Side-chain substitutions in a minibinder against a plant small heat shock protein domain

The target was a land plant (Embryophyta) protein containing a small heat shock protein (SHSP) domain. The sequence used, possibly only one domain of the protein, was: MATTAVDVKELANSYVFVADMPGLKHSDIKVQVENDNVLKISGERRREDAVQDGEVKYVRVERSAGKFMRKFNLPTNANLDQISAGCQDGLLTIVVPKMPPPDIYRPRTFDVNVTSGNLGQ

The starting design was a 70-residue minibinder with two helices: SKEEILELFLKYLRRYIRRLRRLRARRAARAAAGDDDGEEEDEEYERGYLAFIAYYFNQMKDFLKYLASQ

Folding the sequences together gives this model.
């Protein structure tokens, strides 16, 4: 089974996962969080003939079918209570908001370039 | 209100304490089974959870000091 392609974007207040899901509906796809730190995307791609009576002989099979699963480590600032997901036009979009730090003290000097992010996977 | 602000700090603090406790439980179970796989990642998560706990705790402490000075 070919690996499902997924892009991961970091925005100012969220992480966004965009997965290629051609021909799948939201009911075919499951999005879960494991161990407070792993985003799991899974599901099953079924062939169109699986539920119909009839004699079908496949002469050539190149389209993928079957179960798929992808896992991604989430950063420690992920807001696990506010994850949302949508599927449209063969794309699954998952939005993982960042936890907002409260700010009650603001001495500022200038920007500092940070060489590491919260999302390393 | 000040009660709402305190409740928010407590909510986030409890959330990260729970995450830390669950992580430590998983690390202990792996160590008992002799499983070293994922140890470096677990160390990074533990440091991150501890950092958030310290952050929210200090924000709550500073807020309580401000209220006491009113």
């Amino acid at each position: 089974m070919a690996t499902t392609a997924v892009d991961v974007k970091e925005l100012a207040n969220s992480y966004v996962f965009v997965a290629d899901m051609p021909g799948l509906k939201h009911s075919d796809i499951k999005v879960q969080v494991e161990n407070d730190n792993v985003l799991k995307i899974s599901g099953e791609r079924r062939r169109e003939d699986a539920v119909q009576d009839g004699e079908v002989k496949y002469v050539r099979v190149e389209r993928s079918a079957g179960k798929f699963m992808r896992k991604f480590n989430l950063p420690t600032n992920a807001n696990l209570d506010q994850i949302s997901a949508g599927c449209q036009d063969g794309l699954l979009t998952i939005v993982v908001p960042k936890m907002p730090p409260p700010d009650i003290y603001r001495p500022r000097t200038f920007d500092v370039n940070v060489t590491s992010g919260n999302l390393g996977q | 209100s000040k009660e709402e602000i305190l409740e928010l700090f407590l909510k986030y603090l409890r959330r990260y304490i729970r995450r830390l406790r669950r992580l430590r439980a998983r690390r202990a179970a792996r160590a008992a089974a002799g499983d070293d796989d994922g140890e470096e990642e677990d160390e990074e998560y533990e440091r991150g959870y501890l950092a958030f706990i310290a952050y929210y705790f200090n924000q709550m402490k500073d807020f309580l000091k401000y209220l006491a000075s009113q």

Its site on the target lay mostly in loops and comprised a polar stretch from Asn35 to Asn37, a segment from Leu74 to Asp81 that offered backbone hydrogen bonds, and a nonpolar stretch beginning at Met99 and Pro100. All structures and effects on binding described here came from computation rather than measurement. Each round applied substitutions to the best design so far, called the template, and was judged against it. Substitutions always refer to the binder.

Round 1 combined Arg22Leu with Phe63Tyr. Arg22, on the first helix, formed a salt bridge with target Asp36, while Phe63, on the second, had no stable contact. The result was a predicted loss. Leu22 still lay against Asp36 but could not pair with its charge, and a new salt bridge from binder Arg18 apparently did not compensate.

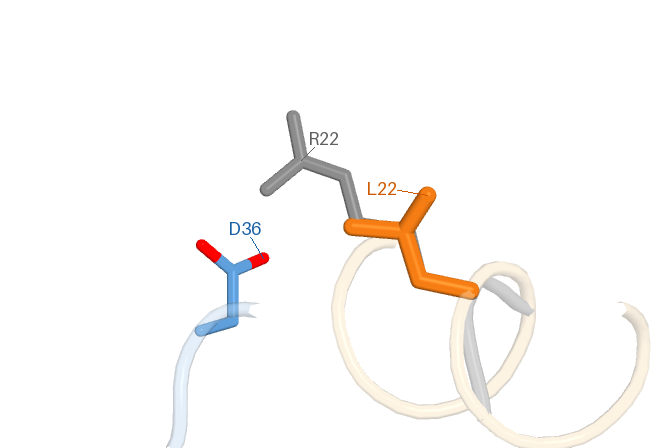
Arg22Leu is shown beside target Asp36, with the old side chain in gray, the new one in orange and the target in blue. These views use one predicted model apiece and draw its polar contacts as dashes; some don't hold up in repeat predictions, and the text doesn't count them.

Round 2 introduced Tyr12Pro, Gly38Ala, Tyr49Phe and Phe57Tyr. Tyr12 rested on target Met99 and Pro100, and Tyr49 on target Thr76; the loop residue Gly38 and the helical Phe57 had no lasting partners. A large predicted loss followed, and the binder could not be placed reliably. Proline may have disrupted the first helix, although its effect was not isolated.

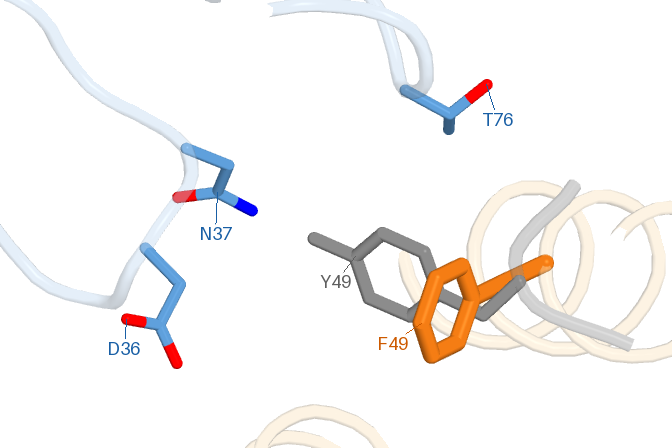
Tyr49Phe is shown with target Asp36, Asn37 and Thr76.

Round 3 made Phe9Leu, Tyr12Phe, Arg19Glu and Arg22Leu, all on the first helix. Phe9 was unengaged, Tyr12 and Arg22 had the contacts already described, and Arg19 lay against target Asp36 and Leu80 while hydrogen bonding to the backbone of Ala78. The predicted loss was large, with no dependable model of the complex. Removing both arginines and adding a carboxylate near Asp36 plausibly turned attraction into repulsion.

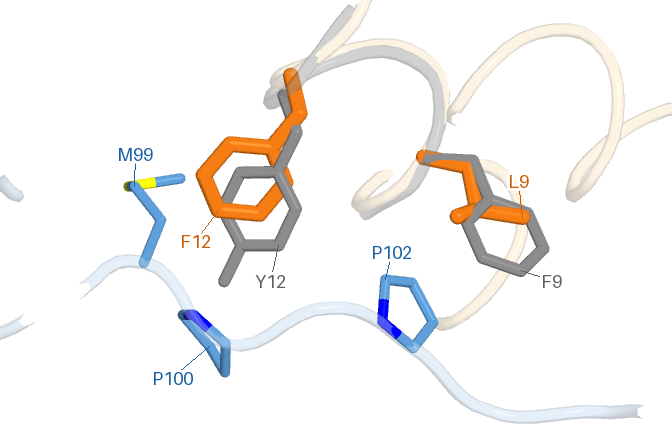
Tyr12Phe and Phe9Leu are shown with target Met99, Pro100 and Pro102.

In round 4, Arg19Asp replaced the same arginine, and Tyr55Arg replaced a second-helix ring that sat on target Pro102. The pair produced a large predicted loss and left the binding mode uncertain. Aspartate, short and negative, seemed poorly suited to the neighborhood of target Asp36, though losing the ring may also have mattered.

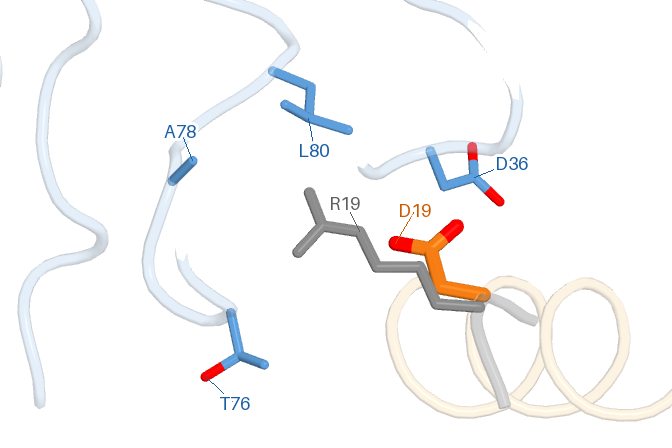
Arg19Asp is shown with target Asp36, Thr76, Ala78 and Leu80.

Round 5 paired Tyr55Ile with Gln59Tyr, a helical turn apart, where Tyr55 contacted target Pro102 and Gln59 only grazed it. This brought a large predicted loss. No trustworthy pose was available to explain it, although a branched isoleucine might cover a proline less well than a flat ring.

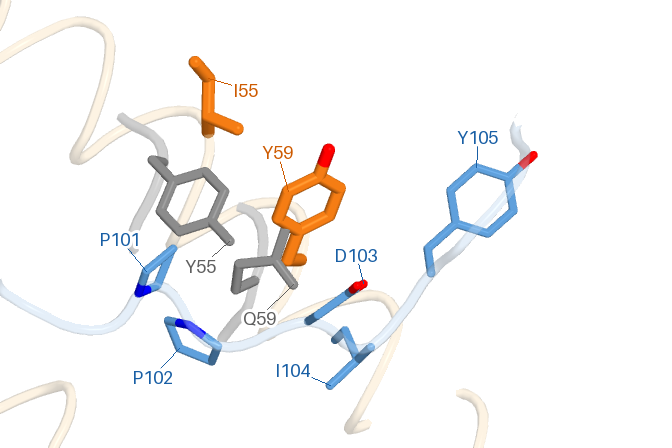
Gln59Tyr and Tyr55Ile are shown with target Pro101 through Tyr105.

Round 6 made Leu13Ile and Arg15Ile on the first helix. Leu13 had no stable target contact, whereas Arg15 formed a salt bridge with target Asp81 and leaned on Met99. The variant gave a predicted gain and became the template. Ile13 remained unengaged, Ile15 only brushed Met99, and the binder shifted, taking its Tyr55 off target Pro102. The contacts did not explain the gain, but the salt bridge was evidently dispensable.

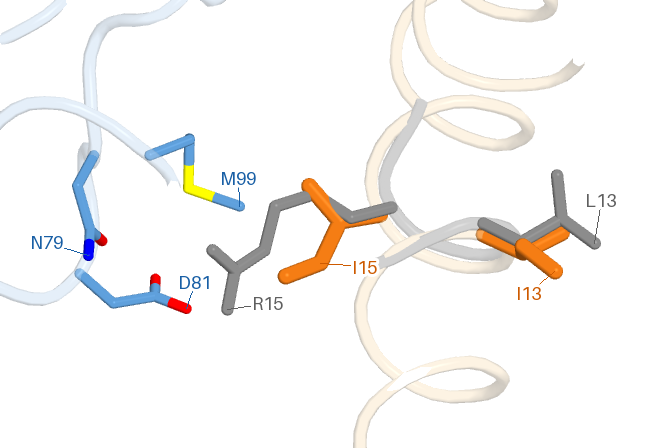
Arg15Ile and Leu13Ile are shown with target Asn79, Asp81 and Met99.

Round 7 tested Tyr45Leu and Phe52Met on the second helix. Tyr45 covered target Asn37 and Thr76 and hydrogen bonded to the backbone of Leu74, while Phe52 lay on target Thr76 and Asn77. A loss was predicted. Leu45 retained only Asn37 and Met52 only Asn77. Reduced coverage of Thr76, together with leucine's lack of a hydroxyl, offered a likely reason.

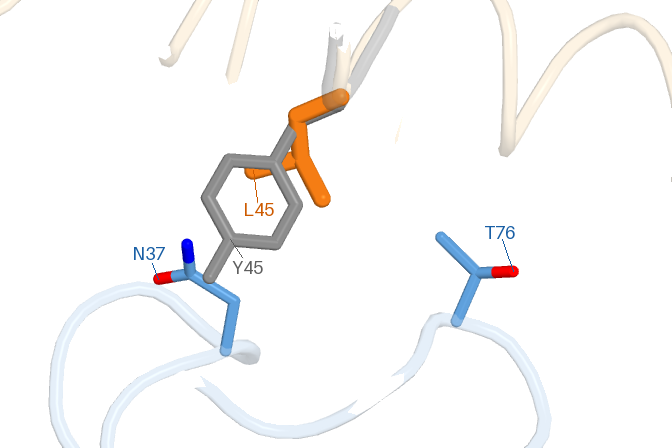
Tyr45Leu is shown with target Asn37 and Thr76.

Round 8 repeated Phe52Met, now with Ile5Arg at an unengaged position early in the first helix. Predicted binding was essentially unchanged, and the template was kept. Arg5 reached target Tyr105, and Met52 again held Asn77 without Thr76. Unless the effects cancelled, methionine was tolerated, which pointed to Tyr45Leu as the costlier change in round 7.

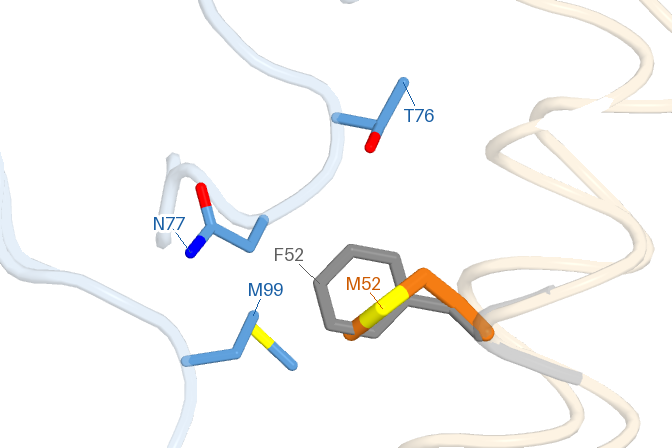
Phe52Met is shown with target Thr76, Asn77 and Met99.

In round 9, Tyr12Asp replaced the ring on target Met99 and Pro100, and Arg22Asp replaced the partner of target Asp36. The outcome was a large predicted loss, without a credible pose. Either change could have been responsible, since one put a charge against a nonpolar surface and the other brought like charges together.

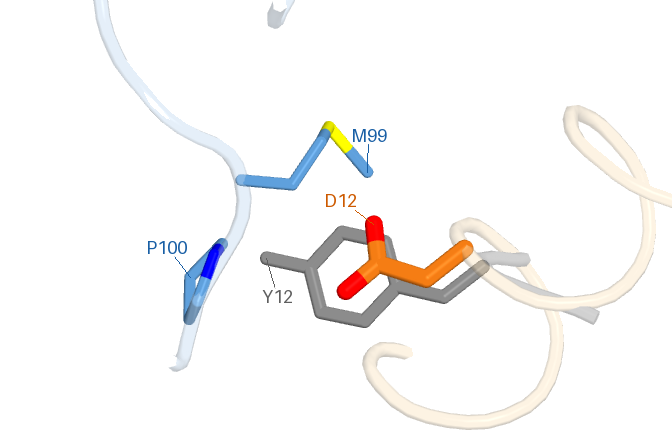
Tyr12Asp is shown with target Met99 and Pro100.

Round 10 combined Arg19Pro and Tyr55Lys. In this template Arg19 touched target Asp36 and Leu80 and bonded to the backbones of Thr76 and Ala78, while Tyr55 only skimmed target Pro101. A large loss was predicted, and no reliable complex emerged. Proline could not supply arginine's hydrogen bonds and probably strained the helix, though the lysine's share remained unknown.

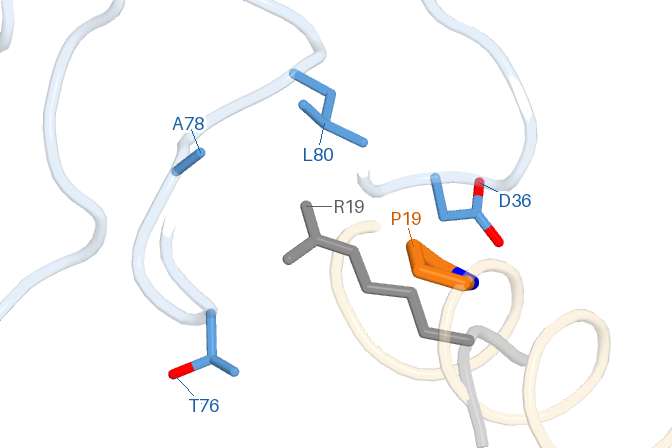
Arg19Pro is shown with target Asp36, Thr76, Ala78 and Leu80.

Round 11 introduced Tyr16Phe and Arg22Pro. Tyr16, on the first helix, lay against target Thr76 and Met99 and hydrogen bonded to the Thr76 backbone, while Arg22 paired with target Asp36. The variant suffered a large predicted loss and had no well-defined placement. The missing hydroxyl, the missing charge and a proline within the helix were all plausible causes.

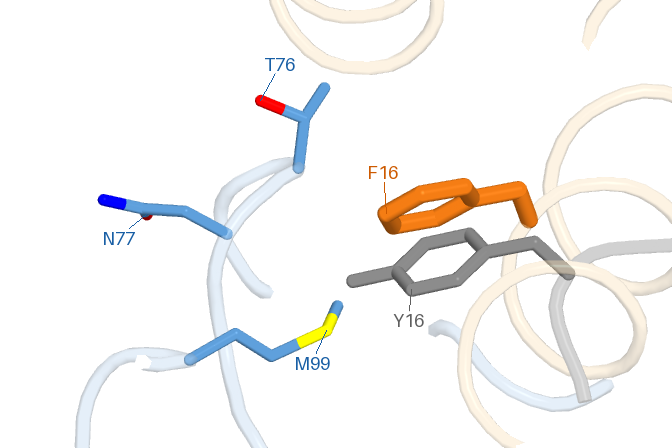
Tyr16Phe is shown with target Thr76, Asn77 and Met99.

Round 12 made Phe9Tyr and Ala51Glu, one on each helix, at positions without lasting target contacts. A predicted gain resulted, and both were carried forward. Tyr9 packed against target Ile104 and Tyr105 and bonded to the latter's backbone, while binder Tyr55 regained target Pro102. Glu51 stayed unengaged. The broader interface may have helped, but neither substitution was tested alone.

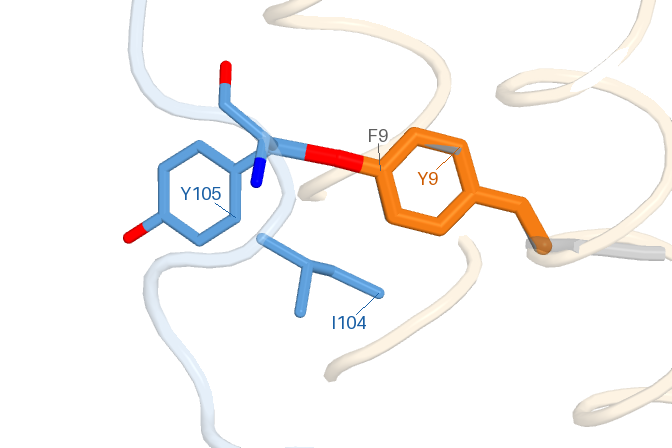
Phe9Tyr is shown with target Ile104 and Tyr105.

Round 13 altered unengaged second-helix positions through Phe57Tyr and Asp62Arg. Neither gain nor loss was evident in the prediction, so the template stood. Tyr57 found no partner, and Arg62 reached target Asn118 and Leu119, but binder Tyr9 and Gln59 let go of target Tyr105. The new contacts may simply have offset those lost.

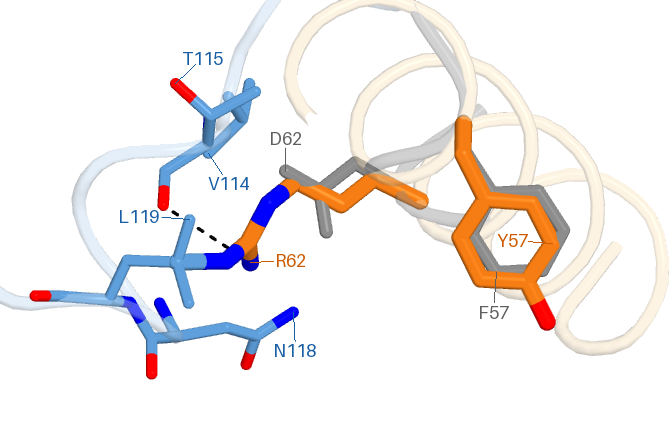
Asp62Arg and Phe57Tyr are shown with target Val114, Thr115, Asn118 and Leu119.

Round 14 brought together Arg18Gly, Phe52Met, Gln59Pro and Asp62Arg. Arg18 and Asp62 had no stable contacts, Phe52 lay on target Thr76 and Asn77, and Gln59 touched and hydrogen bonded to target Tyr105. The set yielded a predicted gain and entered the template. Met52 now spanned target Asn77 and Met99, Pro59 met target Pro102, and Gly18 and Arg62 were unengaged.

Elsewhere, binder Ile5 and Leu8 reached target Tyr105 and Ile104, respectively, and binder Tyr9 moved its hydrogen bond to the Pro102 backbone. Binder Arg19 lost its bond to target Thr76, and binder Tyr66 left target Pro107. Glycine and proline usually destabilize helices, but a better nonpolar fit along the target's proline-rich loop may have outweighed that cost. No single substitution could be credited.

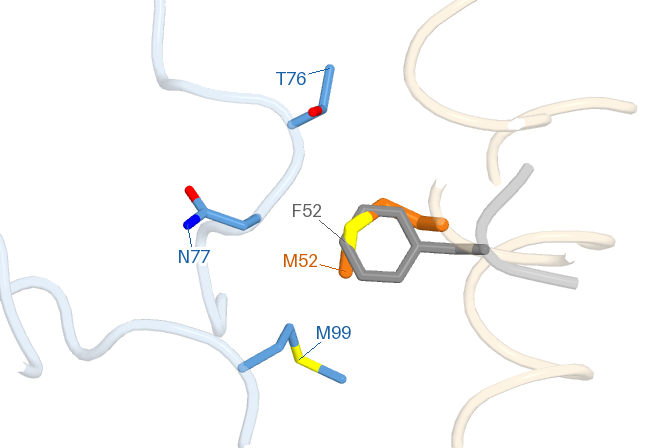
Phe52Met is shown with target Thr76, Asn77 and Met99.

Round 15 tested Tyr16Thr and Tyr45Thr. Tyr16 bonded to the target backbone at Thr76 and Tyr45 at Asn37 and Leu74, with both rings lying on Thr76. The predicted loss was large. Thr16 made only glancing contact with target Met99, as did Thr45 with Asn37 and Thr76. Threonine kept a hydroxyl but was presumably too short to deliver it or fill the space of a ring.

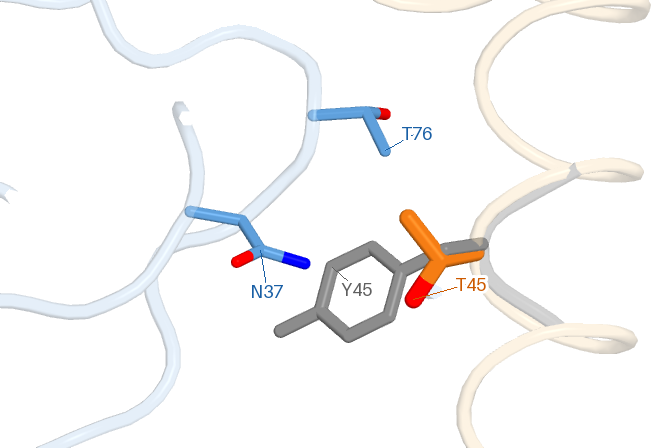
Tyr45Thr is shown with target Asn37 and Thr76.

Round 16 changed the same first-helix tyrosine through Tyr16Ser and added Arg26Phe, where the arginine touched target Asn35 and bonded to its backbone. This led to a predicted loss. Ser16 scarcely reached target Met99, Phe26 had no stable partner, and binder Tyr9 and Tyr12 left target Ile104. The forfeited backbone bonds probably contributed, even though binder Arg19 regained its bond to target Thr76.

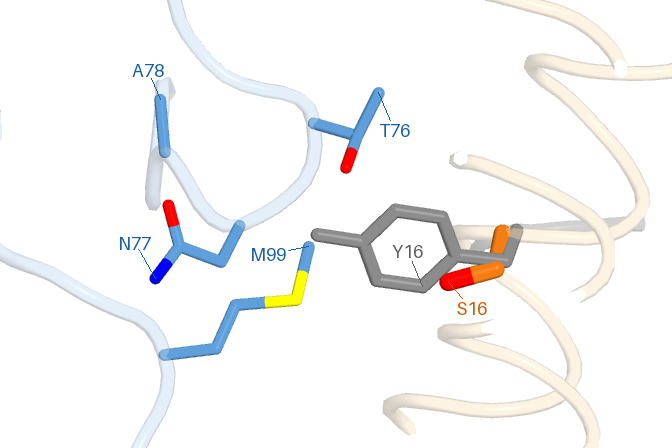
Tyr16Ser is shown with target Thr76, Asn77, Ala78 and Met99.

Round 17 made Tyr56Phe and Phe63Leu on the second helix. Tyr56 sat against target Met99 and Pro102 and bonded to the Pro100 backbone, while Phe63 touched target Tyr105. The prediction was a loss. Phe56 kept only Met99, Leu63 made no lasting contact, and binder Leu8 and Tyr12 came off target Ile104. Both the absent hydroxyl and the smaller side chain could have loosened the hold on this loop.

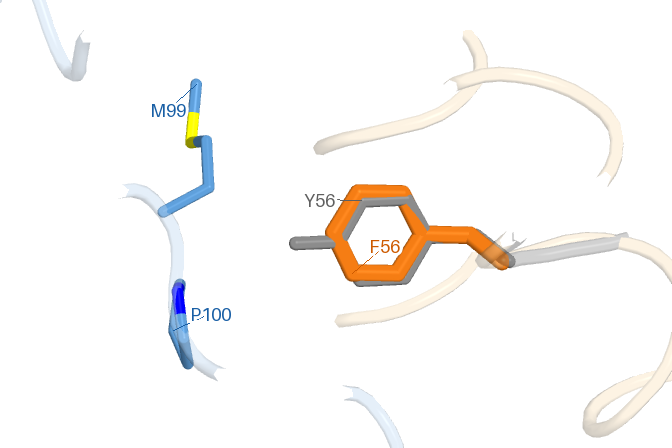
Tyr56Phe is shown with target Met99 and Pro100.

Round 18 paired Tyr9Phe with Glu41Asp. Tyr9 bonded to the backbone of target Pro102 and touched Ile104, and Glu41, on the second helix, hydrogen bonded to target Asn73. Predicted binding stayed about level, and neither change was adopted. Phe9 settled on target Pro102 and Tyr105, while Asp41 hardly reached Asn73. Neither hydrogen bond therefore seemed essential in this template, which cautioned against attributing the gain of round 12 to the hydroxyl alone.

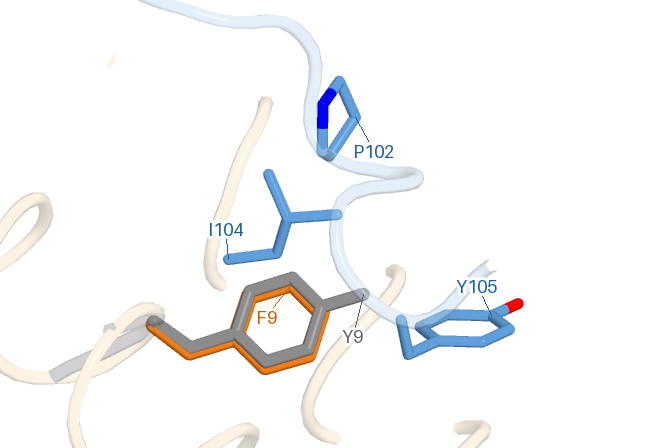
Tyr9Phe is shown with target Pro102, Ile104 and Tyr105.

The best design overall was the template from round 14, a large predicted gain over the start. It carried Phe9Tyr, Leu13Ile, Arg15Ile, Arg18Gly, Ala51Glu, Phe52Met, Gln59Pro and Asp62Arg, and its interface was modelled with confidence. Its sequence was: SKEEILELYLKYIRIYIGRLRRLRARRAARAAAGDDDGEEEDEEYERGYLEMIAYYFNPMKRFLKYLASQ

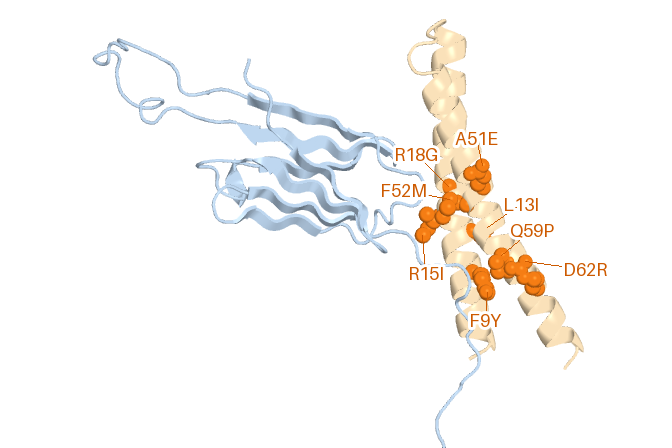
The whole final complex is shown with the target in pale blue, the binder in pale orange and the side chains that differ from the start as orange spheres.

Taken together, the predictions favored a binder whose long side chains both covered the target's loops and hydrogen bonded to their backbone. Tyrosines at binder positions 16 and 45 did this around target Thr76, and a tyrosine at 56 did so at target Met99 to Pro102. Arginines at binder positions 19, 22 and 26 suited the region around target Asn35 and Asp36. The proline-rich loop favored aromatic and nonpolar partners, with rings at binder positions 12, 55 and 63, accompanied in the best design by Ile5, Leu8 and Pro59. Binder position 9 accepted tyrosine or phenylalanine, position 52 accepted phenylalanine or methionine, and position 15 needed no salt bridge.

Because substitutions always came in groups, these preferences remained inferences. Within that limit, the predictions argued against acidic residues at binder positions 12, 19 and 22, against proline at those same first-helix positions, and against smaller side chains in place of the tyrosines at 16 and 45.